# Mutating a minibinder against the KH-like domain of Der

The target was the KH-like domain of Der from Actinobacillus pleuropneumoniae serotype 3, a GTPase involved in bacterial ribosome assembly. The site covered an exposed face of its beta sheet, the adjoining loops and the N-terminal segment.

Target sequence: QKTSTSMLTRILRMAADEHQPPLVNGRRVKLKYAHPGGYNPPIIVIHGNQVEKLADSYKRYLSNYFRKSLKIIGSPIRIQFQEGN

Starting minibinder, 94 residues: DEIVRLGPYEVTIRADEVDDEDEGETFIRFPAVLRVPADADVPALRAAVKQLARDLGYEVVLNSKGKAKAEWLHLEPDASGRYQTLFLSFLVRQ

Modelled complex:
């Protein structure tokens, strides 16, 4: 199964456009891009600013969005957030 | 995808890595995947892959601490426990 930075980043941007991250302390959490991080299980690494402050509900939204977009059924994916820099 | 030799290892470099930066600079993510023994010297491999990127004509982007910017390192053991897949990526300029 081939996933790429460009494909995962496109999915990430579609997810954020459909449902933007909530504000944290009056500032928007920035989701910059995504890339593959591992195969078994699939790991999707999301880089951004203030991503450590994302609500768990939004993290679940992203997980579900990626599962749907990548047609992953009945198996785990792991989303790993990495703070910018 | 491109496959390049690094000593006894084959390194898969995923061709479709692009980074779009808000700060007005665009970087490329250099995405190395390689199968190594479970007891491999991972610090030495990290350095060797960065040198491989330089040998291929890329500049490794450094953060304010002098480390490779946005580096991701992940090790995935196989079922036997004798080998592992090393995922290593970081930002470069071309």
């Amino acid at each position: 199964q081939k996933t790429s930075t460009s494909m995962l980043t496109r999915i990430l941007r579609m997810a954020a456009d459909e449902h933007q991250p909530p504000l944290v302390n009056g500032r928007r959490v920035k989701l910059k891009y995504a890339h593959p991080g591992g195969y078994n299980p699939p790991i999707i690494v999301i880089h951004g600013n203030q991503v450590e402050k994302l609500a768990d509900s939004y993290k679940r939204y992203l997980s579900n969005y990626f599962r749907k977009s990548l047609k992953i059924i009945g198996s785990p994916i792991r989303i790993q957030f990495q703070e910018g820099n | 995808d491109e496959i390049v030799r690094l000593g006894p290892y084959e390194v898969t470099i995923r061709a479709d890595e692009v980074d779009d930066e808000d700060e007005g600079e665009t970087f490329i993510r250099f995405p190395a995947v390689l199968r190594v023994p479970a007891d491999a010297d991972v610090p030495a491999l990290r350095a060797a892959v960065k040198q491989l990127a330089r040998d291929l004509g890329y500049e490794v982007v450094l953060n304010s601490k002098g480390k490779a910017k946005a580096e991701w390192l992940h090790l995935e053991p196989d079922a036997s426990g004798r080998y592992q897949t090393l995922f290593l990526s970081f930002l470069v300029r071309q």

All structures and binding outcomes here were computed, not measured. Each round mutated the incumbent, meaning the best binder so far.

## Round 1

The first mutation was D to H at position 16, in binder strand 2, where aspartate grazed target S4, T5 and S6. In predicted binding, this was a large step backward from the starting design, which remained the incumbent. The variant could not be placed reliably. Aspartate may suit this spot because the start of a target helix favors negative charge.

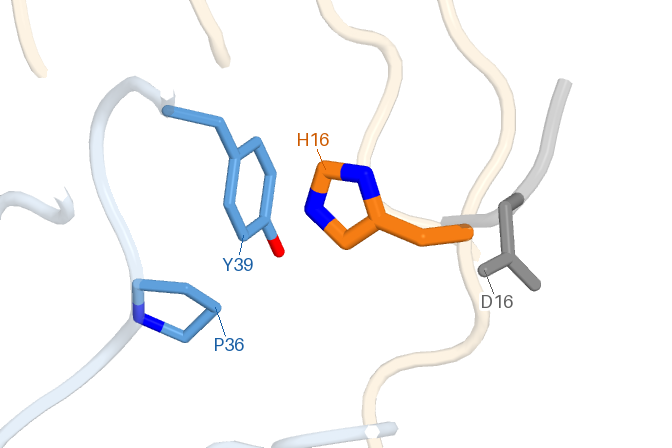
D to H at position 16 near target P36 and Y39, with the old binder overlaid on the new pose (old side chain gray, new orange, target residues blue). Here and below, any dashes link polar atoms that lie close in one sampled model; only those that persist from model to model count as bonds in the text.

## Round 2

This round paired A to G at loop position 70 with W to Y at position 72, in strand 4. Alanine brushed target Y33 and H47; tryptophan covered target H35, G37, I43, V45 and Q80 and hydrogen-bonded to the G37 backbone.

Given both mutations, the binder was predicted to bind better, and it became the incumbent. Tyrosine stayed against target H35, G37 and V45 and hydrogen-bonded to Q80, while glycine made only light contact. A smaller ring or a more flexible loop may have helped, but their effects were not separated.

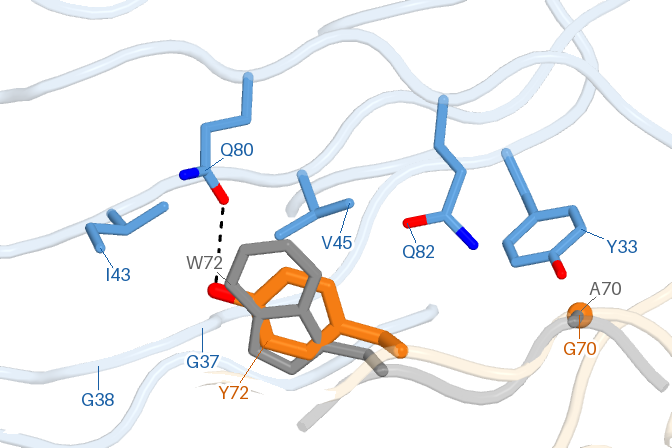
A to G at position 70 and W to Y at position 72, with target Y33, G37, V45 and Q80.

## Round 3

D to Y at position 22 replaced a loop aspartate that hydrogen-bonded to target N49. Once it was introduced, the modelled interaction weakened sharply, and the mutation was dropped. No dependable pose emerged. A bulky ring was perhaps a poor substitute for a short acid near the target's lysines.

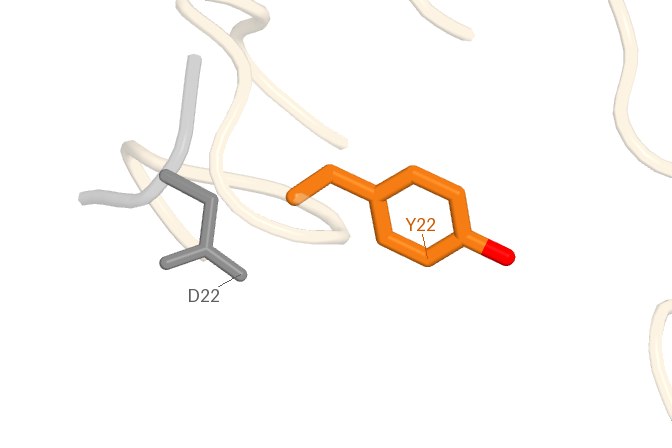
D to Y at position 22, with the old binder overlaid on the new pose and no target residue near enough to draw.

## Round 4

S to N at position 89, in strand 5, enlarged a residue that just reached target H35. Incorporating it left predicted affinity about the same, so serine stayed. Asparagine rested more fully against H35, but binder E21 lost its salt bridges to target R13 and K30, possibly offsetting any benefit.

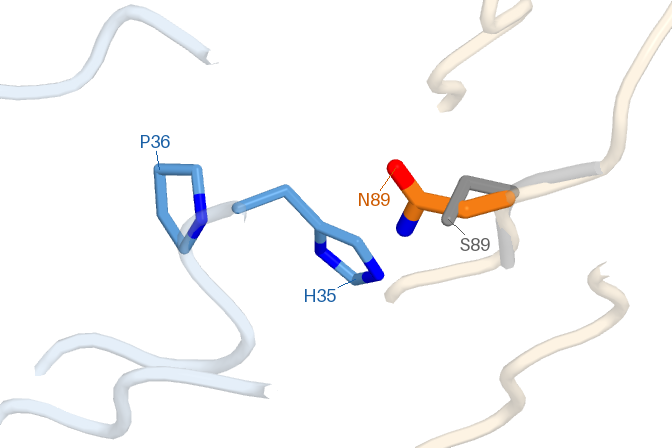
S to N at position 89, with target H35 and P36.

## Round 5

G to Y at position 70 added a ring where glycine skimmed target Y33, H47 and Q82. The variant was predicted to engage less strongly than the incumbent and was set aside. Tyrosine lay against target K32, Y33 and H47, while binder V18 lost its hold on Y33. The ring may have displaced useful packing.

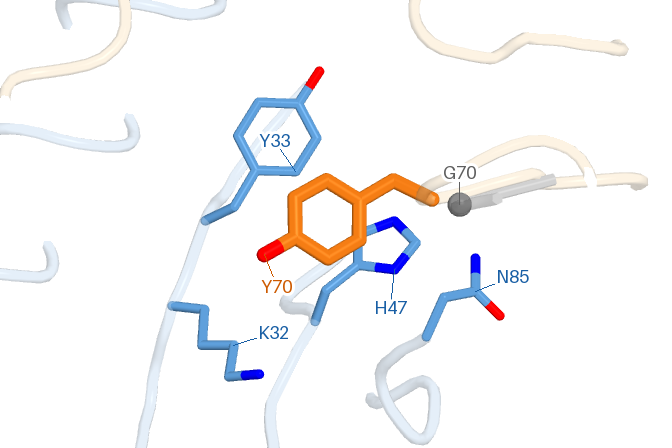
G to Y at position 70, with target K32, Y33, H47 and N85.

## Round 6

Next came E to N at position 76, in strand 4. Glutamate leaned on target N40 and hydrogen-bonded to the backbone of both Y39 and N40. For computed binding this was a step backward, and glutamate was retained. Asparagine kept only the Y39 bond, suggesting that it lacked the reach or charge to hold both backbone groups.

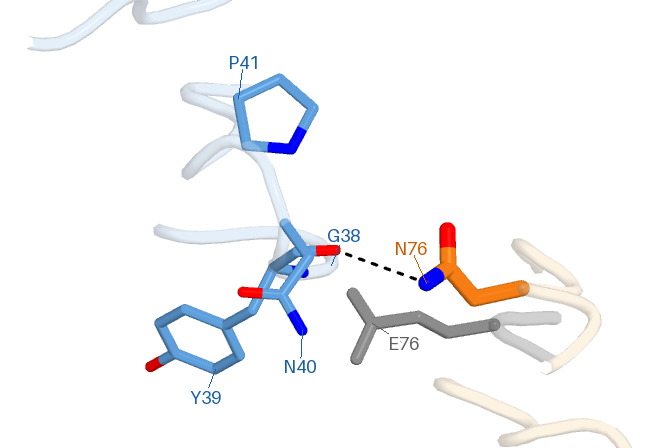
E to N at position 76, with target G38, Y39, N40 and P41.

## Round 7

R to W at position 14, in strand 2, removed an arginine that hydrogen-bonded to target Y39 but sat near the like charge of K2. With tryptophan, the binder was expected to bind worse, so the incumbent stood. The ring settled against K2, while binder E21 and D22 lost polar contacts. Its bulk may have shifted the binder.

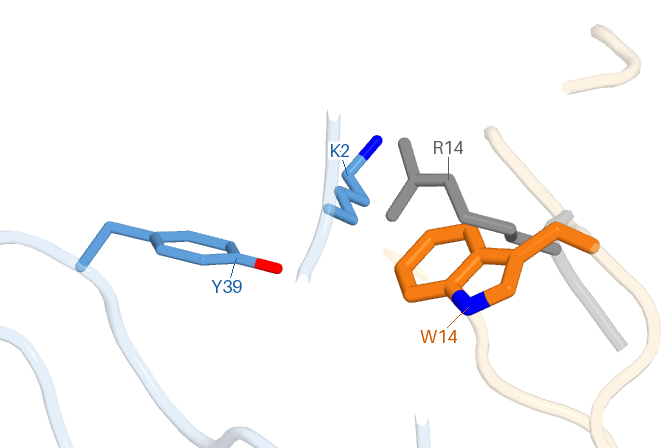
R to W at position 14, with target K2 and Y39.

## Round 8

R to Q at position 14 replaced the same arginine beside target K2 and Y39. Once glutamine was in place, the predicted interaction strengthened slightly, and the mutation was carried forward. Glutamine had no persistent partner, although binder D20 now rested on target K32. The likely benefit was relief of charge repulsion without the bulk of tryptophan.

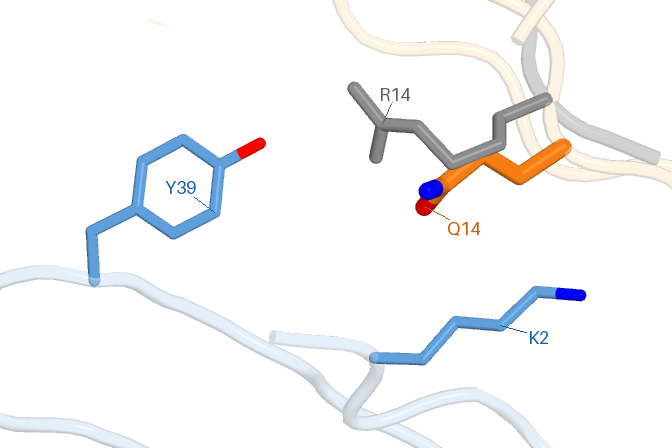
R to Q at position 14, with target K2 and Y39.

## Round 9

H to Q at position 74, in strand 4, removed a ring lying on target I43. Incorporating it reduced predicted affinity, and histidine stayed. Glutamine still touched I43, but binder D22 lost its links to target K32 and N49. A flat ring may seat the strand better than a flexible amide.

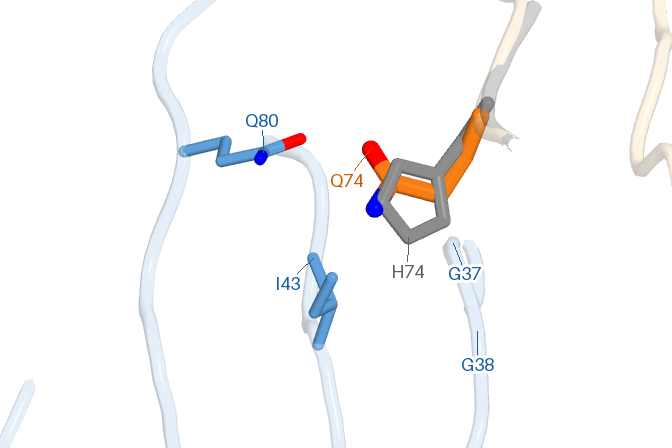
H to Q at position 74, with target G37, G38, I43 and Q80.

## Round 10

Y to V at position 72 was combined with E to W at position 76. Tyrosine covered target H35, G37 and V45 and bonded to the G37 backbone, while glutamate held the backbone of target Y39 and N40.

The variant was predicted to engage far less strongly than the incumbent and was discarded. It had no trustworthy pose. Removing two backbone-binding side chains probably undermined strand 4's grip, though neither mutation could be blamed alone.

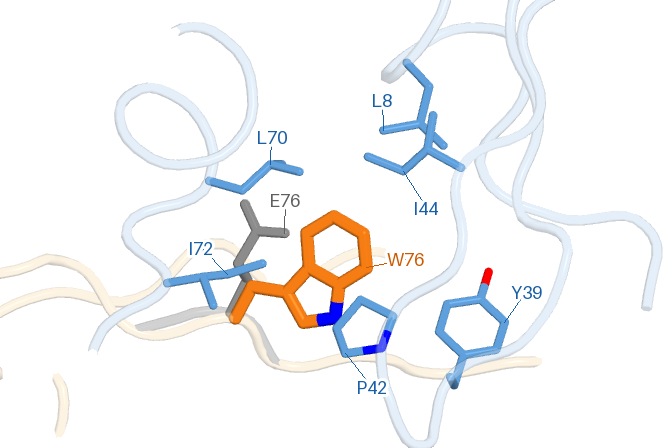
E to W at position 76 near target L8, Y39, P42 and I44, with the old binder overlaid on the new pose.

## Round 11

E to Y at position 76 came with F to L at position 87, in strand 5. Glutamate bonded to the backbone of target Y39 and N40, and phenylalanine lay across target G37, G38 and Y39.

In modelled binding, the pair was a large setback and was not kept. Tyrosine contacted both of glutamate's partners and bonded to N40, but the backbone bonds were gone, and leucine scarcely reached the target. Either loss could have mattered; glycines expose flat backbone that suits an aromatic ring.

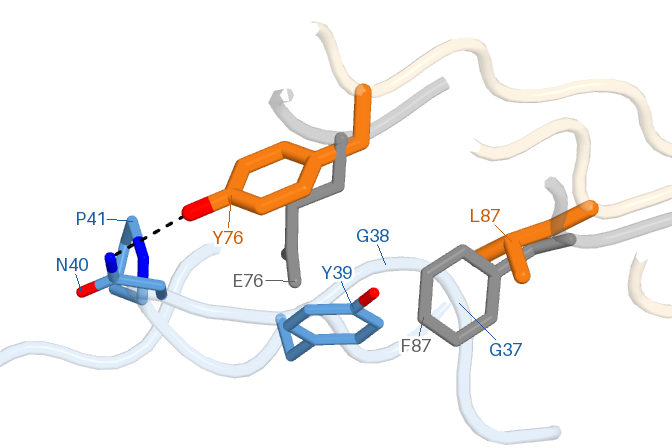
E to Y at position 76 and F to L at position 87, with target G37 through P41.

## Round 12

R to M at position 29, in strand 3, replaced an arginine that touched and hydrogen-bonded to target T5 and H35 and also bonded to the P36 backbone. Given methionine, the binder was predicted to bind slightly better and became the incumbent. Methionine nestled among target T5, Y33 and H35, suggesting that nonpolar packing served this partly aromatic patch a little better than a charged group did.

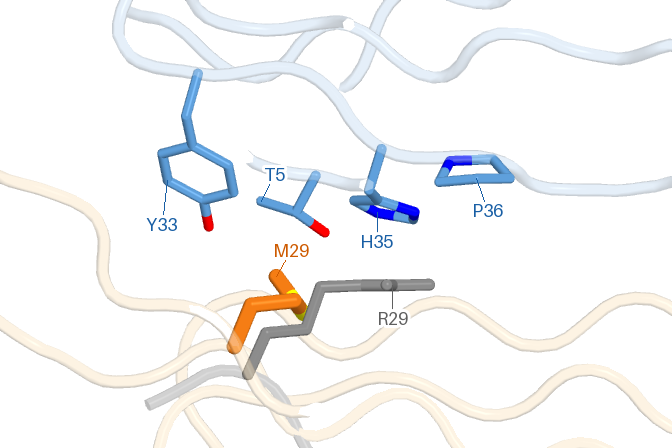
R to M at position 29, with target T5, Y33, H35 and P36.

## Round 13

P to N at position 31, in strand 3, was paired with V to A at loop position 61. Neither old residue made lasting target contact. With both introduced, the computed interaction strengthened, and both were carried forward.

Asparagine hydrogen-bonded to target T5, and binder Q14 gained bonds to the backbone of target T3 and T5. Alanine had no regular partner. The new bonds, or a strand freed of proline, could explain the gain, but neither mutation was tested alone.

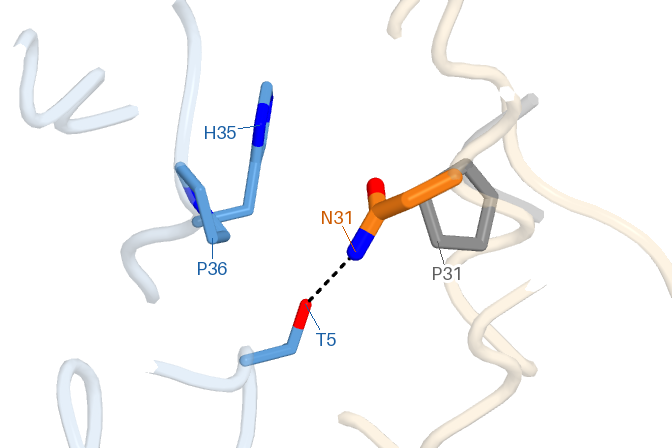
P to N at position 31, with target T5, H35 and P36.

## Round 14

This round combined Y to F at position 72 with E to L at position 76. Tyrosine bonded to the target backbone at G37, and glutamate at Y39 and N40. Incorporating the pair lowered predicted affinity, so the incumbent stood.

Phenylalanine spread over target H35, G37, V45, Q80 and Q82, while leucine only brushed Y39 and N40. Neither side chain can form those backbone bonds, and the wider packing apparently did not compensate.

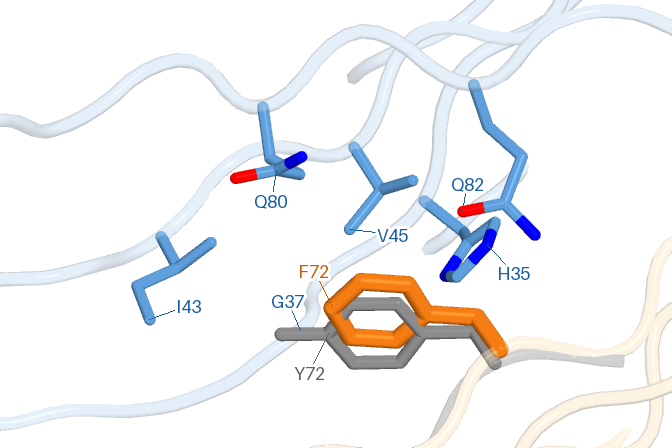
Y to F at position 72, with target H35, G37, V45, Q80 and Q82.

## Round 15

K to R at position 69 altered a loop residue in glancing contact with target N85. The variant was predicted to engage about as strongly as the incumbent, so lysine stayed. Arginine was equally marginal against N85, consistent with a charge-preserving swap at the rim of the interface.

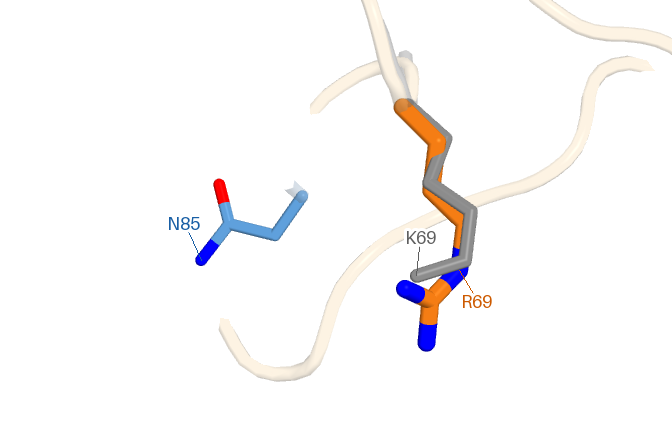
K to R at position 69, with target N85.

## Round 16

V to R at position 18, in strand 2, accompanied M to N at position 29. Both old residues lay against target Y33, and methionine also met T5 and H35. For predicted binding, this was a major step backward, and both mutations were dropped. No convincing complex formed, plausibly because polar groups replaced the nonpolar cover over Y33. Each mutation's share remained unknown.

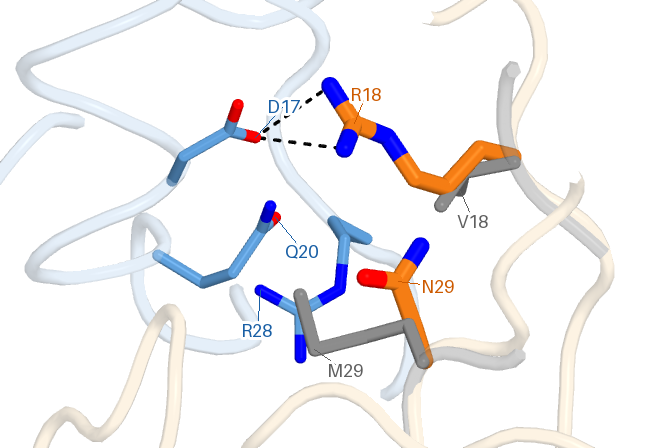
V to R at position 18 and M to N at position 29 near target D17, Q20 and R28, with the old binder overlaid on the new pose.

## Round 17

H to Y at position 74 was tried with D to E at loop position 78. Histidine rested on target I43, and aspartate had no consistent contact. With these mutations, the binder was expected to bind much as before, and the incumbent stayed. Tyrosine kept the I43 contact, while glutamate found no partner. Together with round 9, this suggested that either ring could serve at position 74.

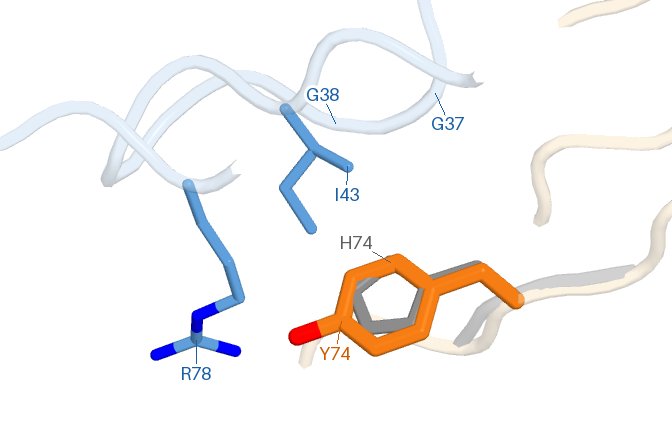
H to Y at position 74, with target G37, G38, I43 and R78.

## Round 18

Q to R at position 14 restored the starting residue. By now, glutamine touched target S4 and bonded to the backbone of T3 and T5. Once arginine returned, the modelled interaction weakened, so glutamine was retained.

Arginine kept the T3 and S4 contacts but lacked the T5 bond, and binder D16 lost its hold on target S6. A smaller, neutral side chain seemed to fit this segment better.

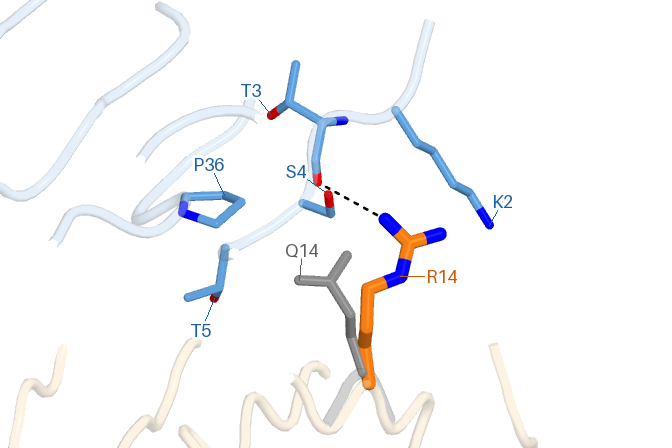
Q to R at position 14, with target K2, T3, S4 and T5.

## Round 19

E to R at position 76 reversed the charge of the residue holding the backbone of target Y39 and N40. Incorporating it reduced computed affinity, and it was rejected. Arginine lay against Y39 and bonded to its backbone but, like asparagine earlier, missed N40. This target loop probably prefers a carboxylate that can accept bonds from adjacent backbone amides.

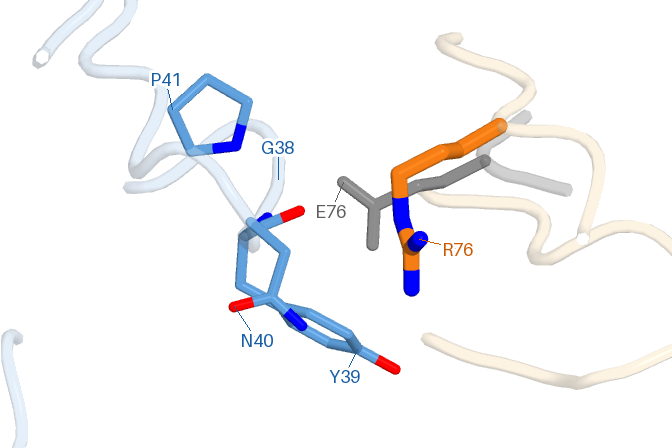
E to R at position 76, with target G38, Y39, N40 and P41.

## The final design

The best design overall was the incumbent from round 13, predicted to bind far better than the start and modelled with confidence. It carried R to Q at position 14, R to M at position 29, P to N at position 31, V to A at position 61, A to G at position 70 and W to Y at position 72.

Final sequence: DEIVRLGPYEVTIQADEVDDEDEGETFIMFNAVLRVPADADVPALRAAVKQLARDLGYEVALNSKGKAKGEYLHLEPDASGRYQTLFLSFLVRQ

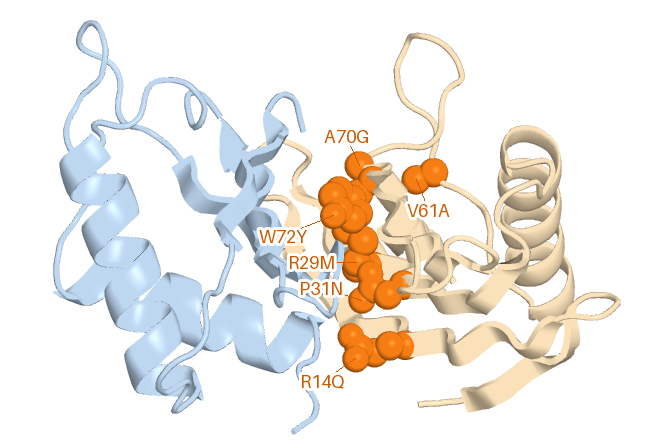
The final complex, with the target pale blue, the binder pale orange and side chains that differ from the start as orange spheres.

## What this target wants from a binder

The predictions favored rings over the target's sheet and exposed glycines: binder Y72 on target H35, G37 and V45, histidine or tyrosine at binder position 74 on target I43, and binder F87 across target G37 to Y39. Beside these, nonpolar binder V18 and M29 covered target Y33. Support for positions 18, 72 and 87 came only from paired mutations.

At the edges, they favored side chains that hydrogen-bond to target backbone: glutamate at position 76 for target Y39 and N40, and glutamine at 14 with aspartate at 16 for target T3, T5 and S6. Binder N31 added a bond to target T5, while binder D20 and D22 met the positive charge of target K32.

They disfavored arginine or tryptophan at position 14, tyrosine at 70, and every tested replacement of the acids at 16, 22 and 76. Added packing generally brought no predicted gain when established polar contacts were lost with it.